Substitutions at the interface between a nanobody and triosephosphate isomerase

The target was triosephosphate isomerase, the glycolytic enzyme that interconverts dihydroxyacetone phosphate and glyceraldehyde 3-phosphate. Its binding site comprised helix ends, loops and adjoining strands, where alanines and glycines lay among charged side chains. All structures and binding effects described here were predicted computationally, and none was measured.

Target sequence: MTLSSTTPRPLIAGNWKMNGLSVALDEARAVAAALEAKPPAARVAIFPPATLLHRLSQAVEGAHLLTGGQDCHGKSSGAHTGDVSAEMVADAGGSLVICGHSERRTDHGETSAQVAGKAEAAAAAGLEPIVCVGETLETREAGQAVSFVVSQVRDSLPTSLAGKAFSVAYEPLWAIGTGRTASVDNIVEMHAAIRAELVSRFCEQGRTVLILYGGSVKPENAREILAAPEVGGALVGGASLKAKDFLAIIQAL

Starting nanobody (VHH) sequence: QLQLVETGGGLVKPGGSLRLSCVVSGFPLSLFYMAWVRQAPGKELEWVSSIRGSGNRTYYEDSVKGRFTISTDNAKNTLYLQMSSLKPEDTAVYYCAKDQNFRYYIDYWGQGTQVTVSS

Backbone model:
């Protein structure tokens, strides 16, 4: 008896960040309807704020559109007022969870050790974690971008992920939300380095783990980025908020 | 390690009944969509039935409605398919599956159990 995990389908992940009131459900419904009319080659997921996750999941139930949490706590329950556990994300209808997003590492001081704990908790709850890594402009200008990102991959991915579904997202911090994006050559170089570390840690599974690009992906650059070697999809920010823009990115695959 | 282990298949005459079981380890099935899919000889995988493990919502492919019943026992982390009024066209290998999306993205499935309906 064998449970076999082959090469995962590409993933286009829409991170809504701190956006989404009740009217935003219309955007999710529009995306879901379009994907039903023309089923995508990629998996497509939307990550709304925790307060909207359950409603969004119900609104798109049964469609080609997946949902996920923007974060989860490393514990399954307890005296953690304001936090949401991986089990709660799953209970709300989520299939995935973002761990260690650059904004959380920067604004909330999340360490790679904490991110590893979150990814472990997510996988134990049956969710697919998306583990984020990325360097500052200062680190890149110092010539240390590759070594820094490789160390984040090493430290943010616990060995307990072996045999379980997960993805890595590369987010150069200087390209998030700025309209700047890395050149395709720089993306390919960094994604190749991440791939090498994944193969070192996870052997055959490491060859197929998706590596998403998470810097300023927009309709006008998506085709070039998504066609590049070692780009397994995208972690999209602002361009995921409106169905028209997000669908254009999905269709560029 | 994730495992889905199906049992309960076998040979049965038309009109007969079987109960398939799937023991799930490595995740709580009550938090996810669980499904039965089948593959007849020489054919593609066909979705049969799904259940949302935290709720009582069940879904069936048209040809099995009224004959098959999907259920779970969350305490035993086990998925079931009760099949009745079996027809020769129900002959297939039946797989238990975890689905991220109702019926479109199966991320884990078991080895399958053979169901054969024949005189």
């Amino acid at each position: 008896m064998t449970l076999s995990s082959t090469t995962p389908r590409p993933l286009i992940a829409g991170n809504w960040k701190m956006n989404g009131l009740s009217v935003a459900l219309d955007e999710a419904r529009a995306v879901a309807a379009a994907l039903e009319a023309k089923p995508p080659a990629a998996r497509v997921a939307i990550f709304p704020p925790a307060t909207l996750l359950h409603r969004l999941s119900q609104a798109v139930e049964g469609a080609h559109l997946l949902t996920g949490g923007q974060d989860c706590h490393g514990k399954s329950s307890g005296a953690h007022t304001g936090d949401v556990s991986a089990e709660m994300v799953a209970d709300a209808g989520g299939s995935l969870v973002i761990c260690g997003h650059s904004e959380r590492r920067t604004d909330h001081g999340e360490t790679s050790a904490q991110v590893a704990g979150k990814a472990e908790a997510a996988a134990a709850a049956g969710l697919e974690p998306i583990v984020c890594v990325g360097e500052t402009l200062e680190t890149r200008e110092a010539g240390q971008a590759v070594s820094f990102v490789v160390s984040q991959v090493r430290d943010s991915l616990p060995t307990s992920l072996a045999g379980k579904a997960f993805s890595v997202a590369y987010e150069p911090l200087w390209a998030i939300g700025t309209g700047r994006t890395a050149s395709v050559d720089n993306i390919v170089e960094m994604h190749a380095a991440i791939r090498a570390e994944l193969v070192s840690r996870f052997c055959e599974q490491g060859r197929t783990v998706l590596i998403l690009y998470g810097g300023s992906v927009k309709p006008e650059n998506a085709r070039e980025i998504l066609a590049a070697p070692e780009v397994g999809g995208a972690l999209v920010g602002g361009a995921s908020l409106k169905a028209k823009d997000f669908l254009a990115i999905i269709q560029a695959l | 390690q994730l495992q889905l282990v199906e049992t309960g298949g076998g040979l049965v005459k038309p009109g007969g009944s079987l109960r398939l079981s799937c023991v799930v380890s490595g995740f709580p099935l009550s938090l996810f969509y669980m499904a039965w899919v089948r593959q007849a000889p020489g054919k593609e995988l066909e979705w049969v039935s799904s259940i949302r493990g935290s709720g009582n919502r069940t879904y069936y492919e048209d040809s099995v409605k009224g004959r098959f019943t999907i259920s779970t026992d969350n305490a035993k982390n086990t998925l079931y398919l009760q099949m009745s009024s079996l027809k020769p066209e129900d002959t297939a290998v039946y797989y238990c599956a975890k689905d991220q999306n109702f019926r479109y993205y199966i991320d884990y499935w078991g080895q399958g159990t053979q169901v054969t309906v024949s005189s």

Residues were numbered sequentially along each chain, without an antibody numbering scheme. All three complementarity-determining regions (CDRs) of the 119-residue nanobody met the target. Each variant carried substitutions in the nanobody and was compared with its parent, the best design up to that point.

1. The first variant combined Phe27His and Leu31His in CDR1 with Ser54Asn in CDR2. Phe27 had grazed target Gly126, Leu31 had rested against target Ala90 and Asp91, and Ser54 had lacked a stable contact. Predicted binding was much weaker, and the starting design remained the parent. No reliable binding pose emerged, possibly because polar histidines were poor replacements for the hydrophobic side chains of CDR1.

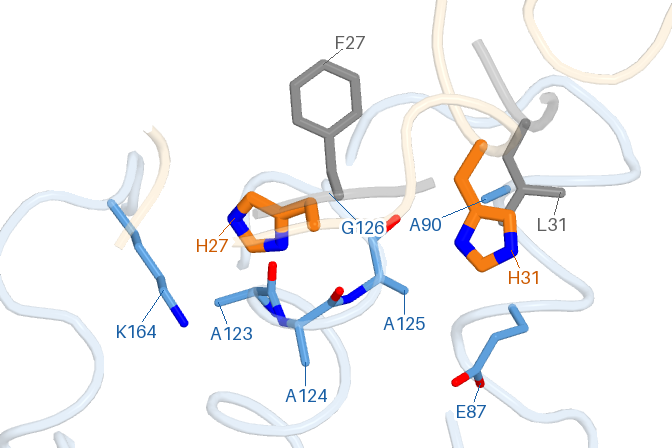
Leu31His and Phe27His are shown near target Glu87, Ala90 and Gly126, with old side chains gray, new ones orange and target residues blue. Only one of the repeated predictions is pictured each time, with dashes for its possible hydrogen bonds; the text follows the consensus of the predictions, so the two can differ.

2. Phe102Met and Tyr104Asn altered CDR3, where Phe102 had lain against target Gly62, and Tyr104 had hydrogen-bonded to target Glu36 while covering Ala63 and His64. This variant scored above the parent and replaced it. Met102 only brushed Gly62 and Asn104 had no persistent partner, but nanobody Arg103 gained a salt bridge to Glu36. Nanobody Phe27 and Pro28 settled against target Gly126 and Ala125, while Tyr59 lost its bond to target Glu61. Removing the rings may have let the loop reseat, although the two contributions were not separated here.

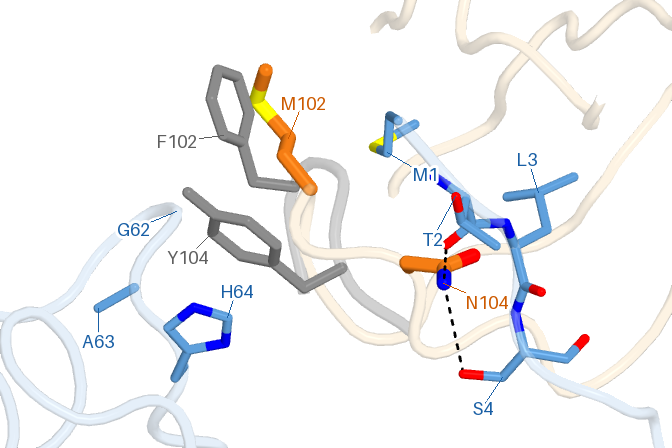
Tyr104Asn and Phe102Met are shown with target Gly62, Ala63, His64 and the target's N-terminus.

3. Met102Leu, Arg103Pro and Asn104Tyr changed three consecutive CDR3 residues. Met102 and Asn104 had made little contact, whereas Arg103 had paired with target Glu36, hydrogen-bonded to His64 and the Gly62 backbone, and lain along Ala63 and His64. The set was expected to reduce affinity greatly and was discarded. Leu102 skimmed target Gly62 and Ala63, Pro103 touched target Met1, and Tyr104 reached target Ser4, Glu36 and Gly62 to His64, while nanobody Tyr105 lost a bond to His64. The tyrosine's contacts apparently could not offset the missing arginine or proline's constraint on the backbone.

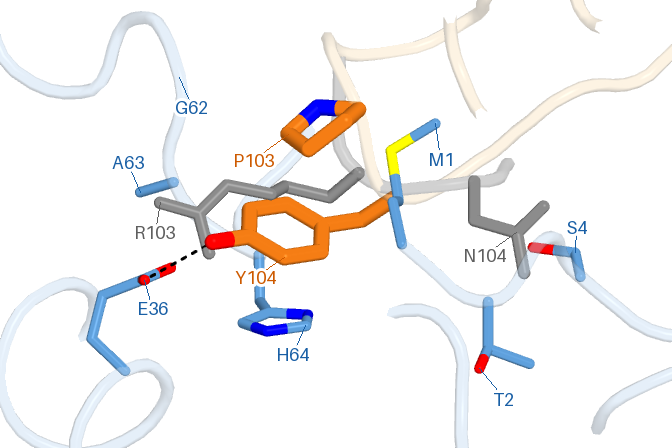
Asn104Tyr and Arg103Pro appear beside target Met1, Ser4, Glu36 and Gly62 to His64.

4. Phe27Trp, Tyr33His and Arg103Glu were introduced together. Phe27 had contacted target Gly126, Tyr33 had hydrogen-bonded to target Glu61, and Arg103 had paired with target Glu36. The predicted effect was strongly negative, and the parent was kept. The complex could not be modelled with confidence. Placing a negative charge near Glu36 was one plausible cause, but the altered CDR1 rings could also have contributed.

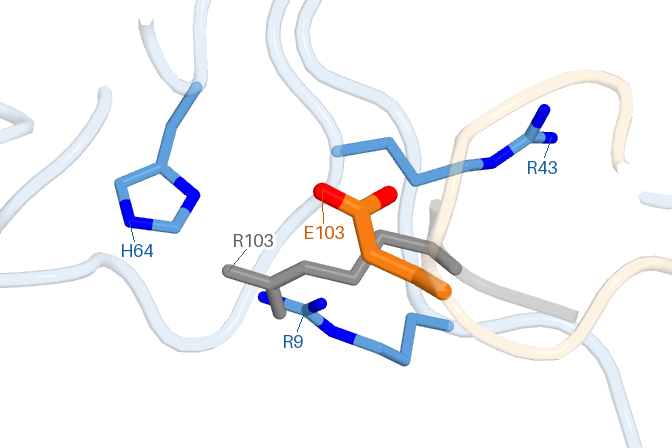
Arg103Glu is shown with target Arg9, Arg43 and His64, with the parent superimposed on the variant's pose.

5. Arg52His and Arg103Gly replaced two arginines. Arg52 in CDR2 had hydrogen-bonded to the backbone of target Ala90, and Arg103 had engaged target Glu36 and Gly62 to His64. The variant was expected to be a much weaker binder and was not retained. Its position on the target was uncertain, perhaps because neither histidine nor glycine could match arginine's reach as a hydrogen-bond donor.

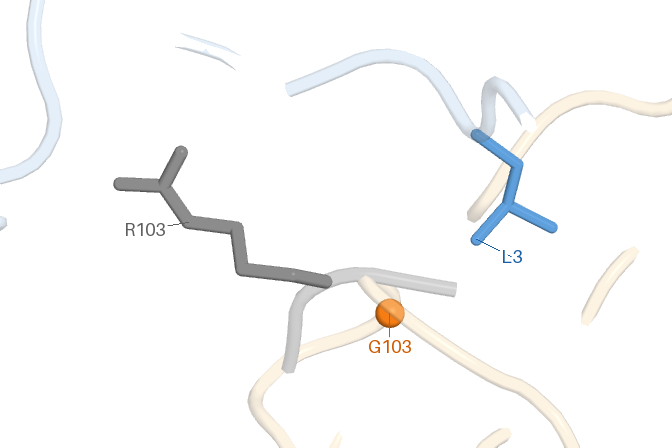
Arg103Gly is shown with target Leu3, with the parent laid onto the variant's pose.

6. Arg52Trp was paired with Asn104Ile. Arg52 had bonded to the target backbone at Ala90, while Asn104 had held no lasting contact. The pair scored far below the parent and was dropped. No dependable pose was found. A bulky indole may have fitted poorly at the target's helix end, though an effect of isoleucine on CDR3 could not be excluded.

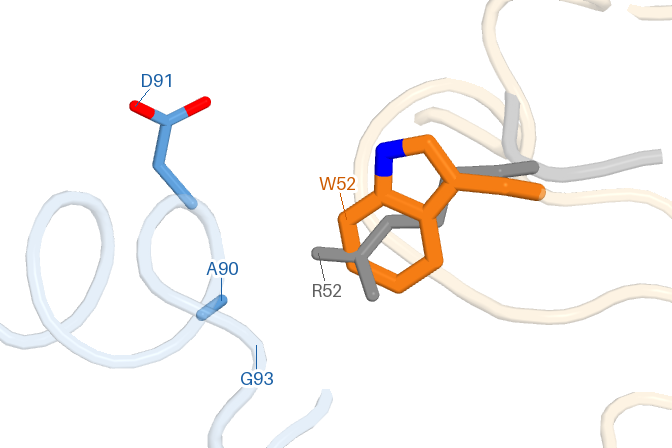
Arg52Trp appears alongside target Ala90, Asp91 and Gly93.

7. Met102Phe alone restored the starting residue at a position where methionine had only brushed target Gly62. Predicted binding was weaker, so the parent stood. The ring sat more fully against Gly62, but nanobody Gln100 lost its backbone hydrogen bond to target Ser95, and nanobody Arg103 and Tyr105 lost their bonds to target His64. In this background, closer local packing seemed to come at the expense of neighbouring CDR3 contacts.

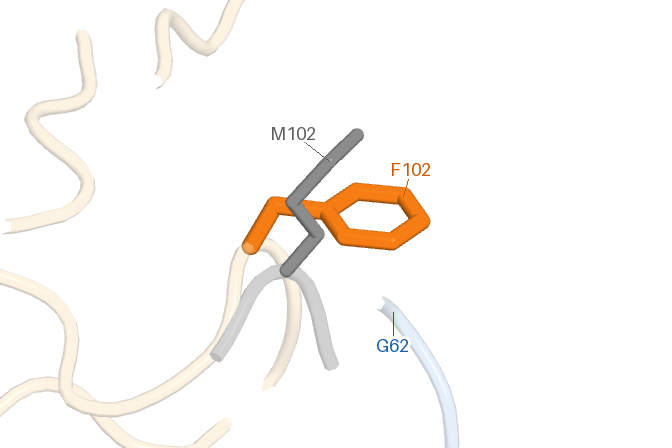
Met102Phe is shown next to target Gly62.

8. Phe27Gln, Leu31Lys and Arg103Phe affected CDR1 and CDR3. Phe27 had touched target Gly126, Leu31 had nestled against target Glu87, Ala90 and Asp91, and Arg103 had formed the salt bridge to target Glu36. These substitutions were expected to reduce affinity sharply, and none was kept. The nanobody could not be placed reliably, which could reflect lost hydrophobic packing in CDR1, lost charge pairing in CDR3, or both.

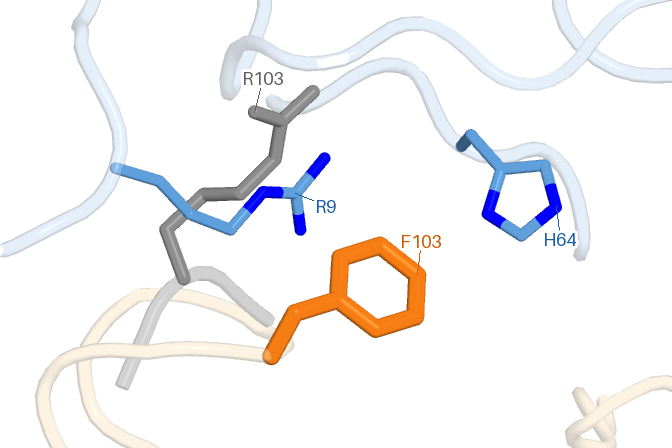
Arg103Phe is shown with target Arg9 and His64, with the parent overlaid on the variant's pose.

9. Leu31Lys and Tyr33Asn were confined to CDR1. Leu31 had lain on the target helix bearing Glu87, Ala90 and Asp91, and Tyr33 had both touched and hydrogen-bonded to target Glu61. Predicted binding was far weaker, leaving the parent in place. No trustworthy pose resulted. Despite the nearby acidic residues, lysine may have been a poor substitute for leucine's compact nonpolar surface, and asparagine may have been too short to reach Glu61.

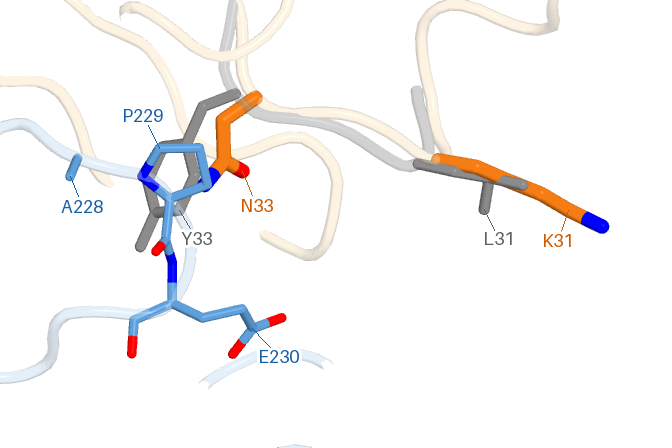
Leu31Lys and Tyr33Asn are shown with target Ala228, Pro229 and Glu230, with the parent superimposed on the variant's pose.

10. Arg52Asn and Tyr59Ala shortened two CDR2 side chains. Arg52 had bonded to the backbone of target Ala90, and Tyr59 had lightly touched target Glu61. The variant scored far below the parent and was set aside. Asn52 bonded to Glu61 instead, and Ala59 made no stable contact. Nanobody Phe27 also lost its packing against target Gly126, and Arg103 its bond to target His64, suggesting that the CDR2 changes had shifted the wider interface.

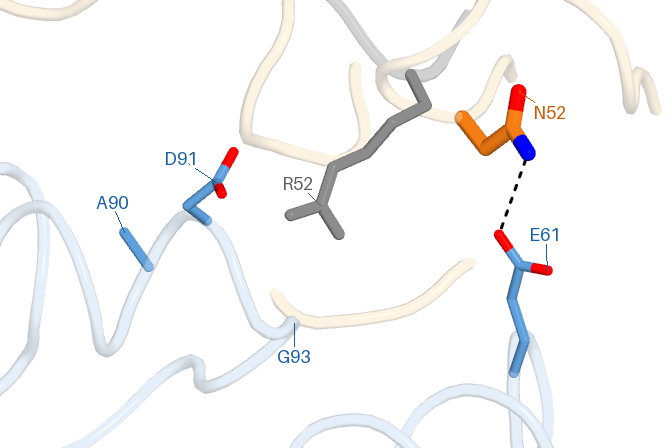
Arg52Asn appears with target Glu61, Ala90, Asp91 and Gly93.

11. Tyr33Trp, Gly53Gln and Met102Phe placed a substitution in each CDR. Tyr33 had bonded to and rested on target Glu61, Gly53 had lacked a steady partner, and Met102 had grazed target Gly62. The combination was expected to enhance affinity and became the parent. Trp33 lay against Glu61, Phe102 covered Glu61 and Gly62, and Gln53 made no lasting contact. In CDR2, Arg52 gained a hydrogen bond to the backbone of target Asp91, Ser54 bonded to Asp91, and Tyr59 bonded to Glu61. Meanwhile, nanobody Asn101 left target Leu66, and Arg103 lost its links to target Glu36 and Gly62. Because Met102Phe alone had been unfavourable, the gain probably depended on Trp33, Gln53 or both, perhaps through better seating of CDR2.

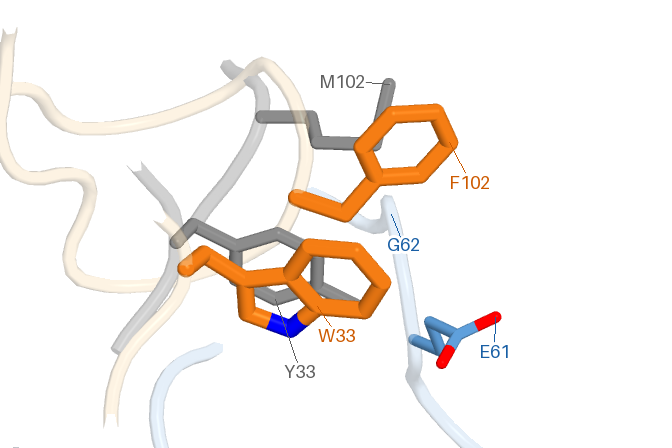
Tyr33Trp and Met102Phe are shown beside target Glu61 and Gly62.

12. Phe32Glu changed a single CDR1 residue, whose ring had sat among target Ala90, Ala125, Gly126 and Leu127. The predicted effect was strongly negative, and phenylalanine was retained. The variant had no well-defined binding pose. A carboxylate in this nonpolar patch would probably have had to shed water without gaining a charged partner, while also forfeiting the ring's packing.

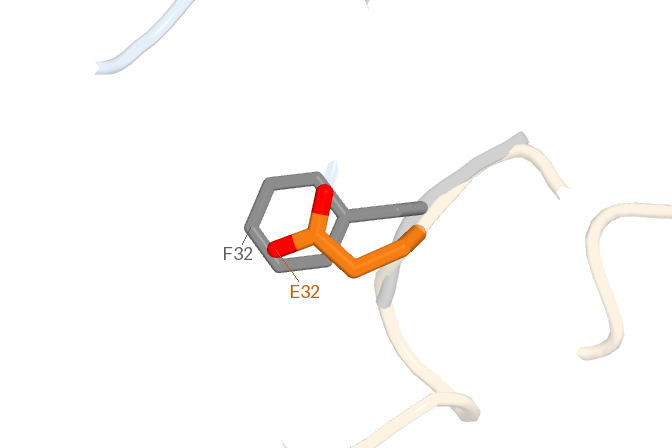
Phe32Glu is shown with the parent laid onto the variant's pose and no target residue close enough to draw.

13. Lys98Arg, Asn104Tyr and Ile106Val all lay in CDR3. Lys98 had touched target Gly126 and bonded to its backbone, Asn104 had in this parent bonded to target His64 and the Ala63 backbone, and Ile106 had lacked a stable contact. The variant was expected to be a weaker binder and was not carried forward. Arg98 kept the backbone bond, Tyr104 bonded to target Glu36 and covered Ala63 and His64, and Val106 remained unengaged. However, nanobody Gln100 lost its bonds to target Arg43 and Glu128, and Phe27 lost its packing against Gly126. The larger side chains may have displaced these contacts.

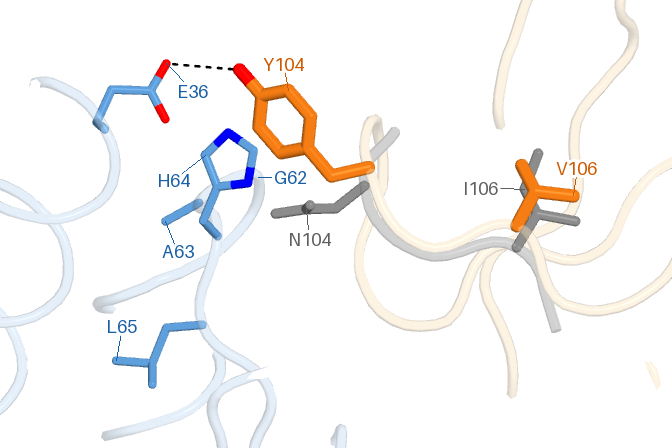
Asn104Tyr and Ile106Val appear with target Glu36 and Gly62 to Leu65.

14. Tyr59Asp, Lys98Leu and Asp107Gln were combined. Tyr59 had hydrogen-bonded to target Glu61 and Lys98 to the backbone of target Gly126, whereas Asp107 had no regular partner. Predicted binding was much weaker, and the parent was unchanged. The modelled arrangement was unreliable. Leucine's side chain could not donate a hydrogen bond and aspartate might have repelled Glu61, so either could have contributed.

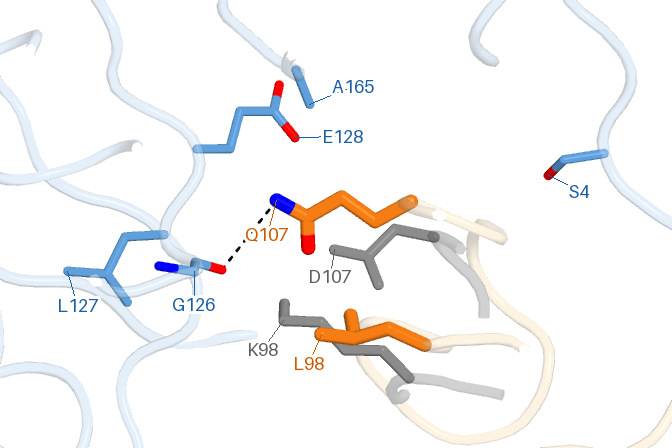
Asp107Gln and Lys98Leu are shown with target Ser4, Gly126 to Glu128 and Ala165.

15. Pro28Val and Phe32Ser in CDR1 accompanied Tyr108Pro in CDR3. Pro28 had rested on target Ala125, Phe32 had filled the adjacent nonpolar patch, and Tyr108 had bonded to the backbone of target Ala165. This set scored far below the parent and was rejected. No convincing pose was obtained. As with Phe32Glu, loss of the ring was a likely factor, although removing one proline and adding another could also have reshaped the loops.

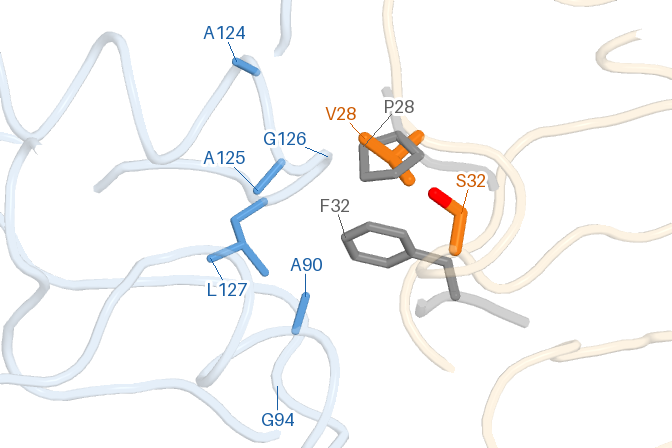
Phe32Ser and Pro28Val appear near target Ala90 and Ala124 to Leu127.

16. Leu31Val was made with Asp107Tyr. Leu31 had contacted target Glu87, Ala90 and Asp91, while Asp107 had made no persistent contact. The pair was expected to reduce affinity substantially and was not kept. Val31 still met Ala90 and Asp91 but no longer reached Glu87, and Tyr107 lay against target Ala165. Nanobody Tyr108 lost its bond to Ala165, and Phe27 its packing against target Gly126. Valine may have been too short, or the new tyrosine may have crowded its neighbour.

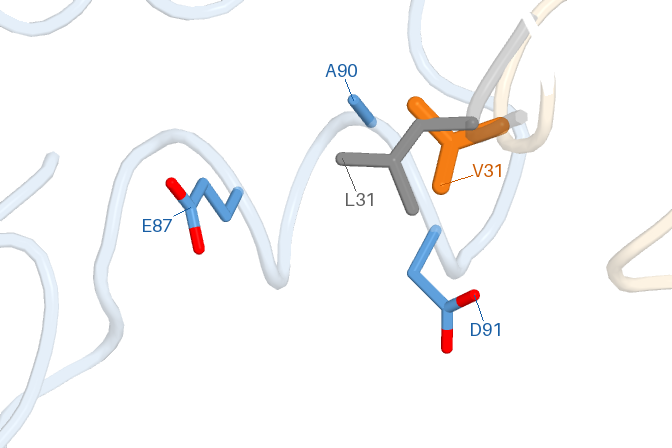
Leu31Val is shown with target Glu87, Ala90 and Asp91.

17. Gly55Ser added a small side chain at a CDR2 position that had no stable target contact. Predicted binding was stronger, and the substitution was kept. Ser55 did not engage the target either, and the contacts of nanobody Ser54, Tyr59 and Asn104 diminished, with hydrogen bonds lost to target Asp91 and Glu61 and packing lost against target His64, respectively. The contacts therefore did not explain the gain, although replacing glycine might have restricted the loop's flexibility.

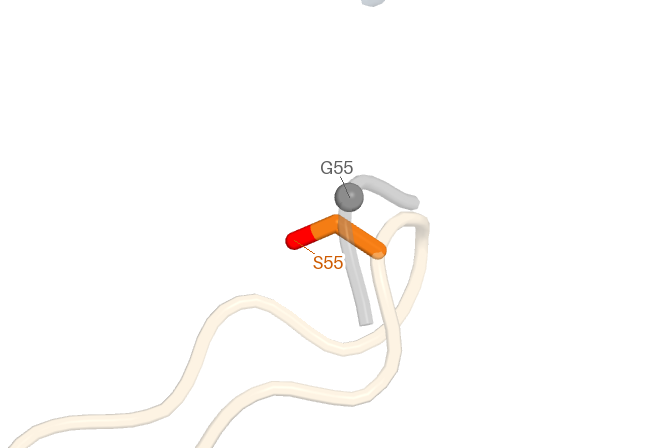
Gly55Ser is shown with no target residue near enough to draw.

The best design overall was variant 17, which scored far above the starting nanobody. It carried Tyr33Trp, Gly53Gln, Gly55Ser and Tyr104Asn, position 102 having returned to phenylalanine, and its interface was predicted with confidence.

Final nanobody sequence: QLQLVETGGGLVKPGGSLRLSCVVSGFPLSLFWMAWVRQAPGKELEWVSSIRQSSNRTYYEDSVKGRFTISTDNAKNTLYLQMSSLKPEDTAVYYCAKDQNFRNYIDYWGQGTQVTVSS

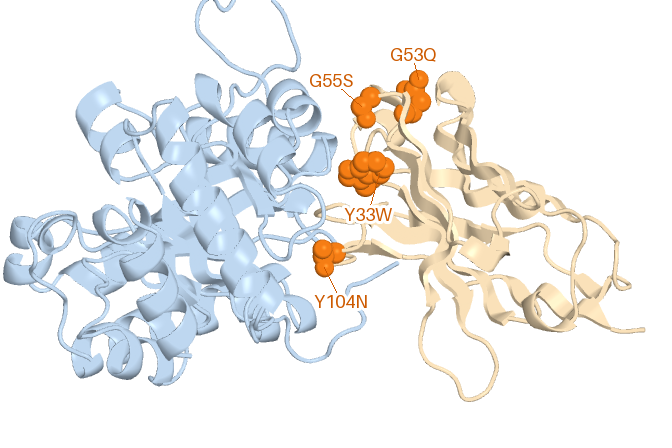
The whole final complex is shown with the target pale blue, the nanobody pale orange and the side chains that differ from the start as orange spheres.

Taken together, the predictions favoured a hydrophobic CDR1 against the target's alanine- and glycine-rich surface. The clearest case was nanobody Phe32, set among target Ala90 and Ala125 to Leu127 and accompanied by nanobody Phe27, Pro28 and Leu31. A large aromatic residue at position 33 appeared to suit target Glu61, which in the final model was hydrogen-bonded by nanobody Trp33 and paired with nanobody Arg57.

Around this core, the predictions favoured hydrogen bonds to exposed target backbone. The nanobody's long donors Arg52 and Lys98 reached target Ala90, Asp91 and Gly126, its compact Asn101 and Asn104 engaged the target segment from Val60 to Leu65, and its Tyr105 and Tyr108 bonded to target His64 and Ala165. Nanobody Gln100 bridged target Arg43 and Glu128, and serine was preferred to glycine at position 55 despite making no contact.

The predictions argued against a charge at position 32 and, less directly, against polar or shorter CDR1 side chains, replacement of Arg52 or Lys98, and added CDR3 bulk that displaced existing bonds. Every variant replacing Arg103 also scored far below its parent, although that residue was absent from the final interface. Most of these preferences came from combined substitutions and so remained tentative for any single position.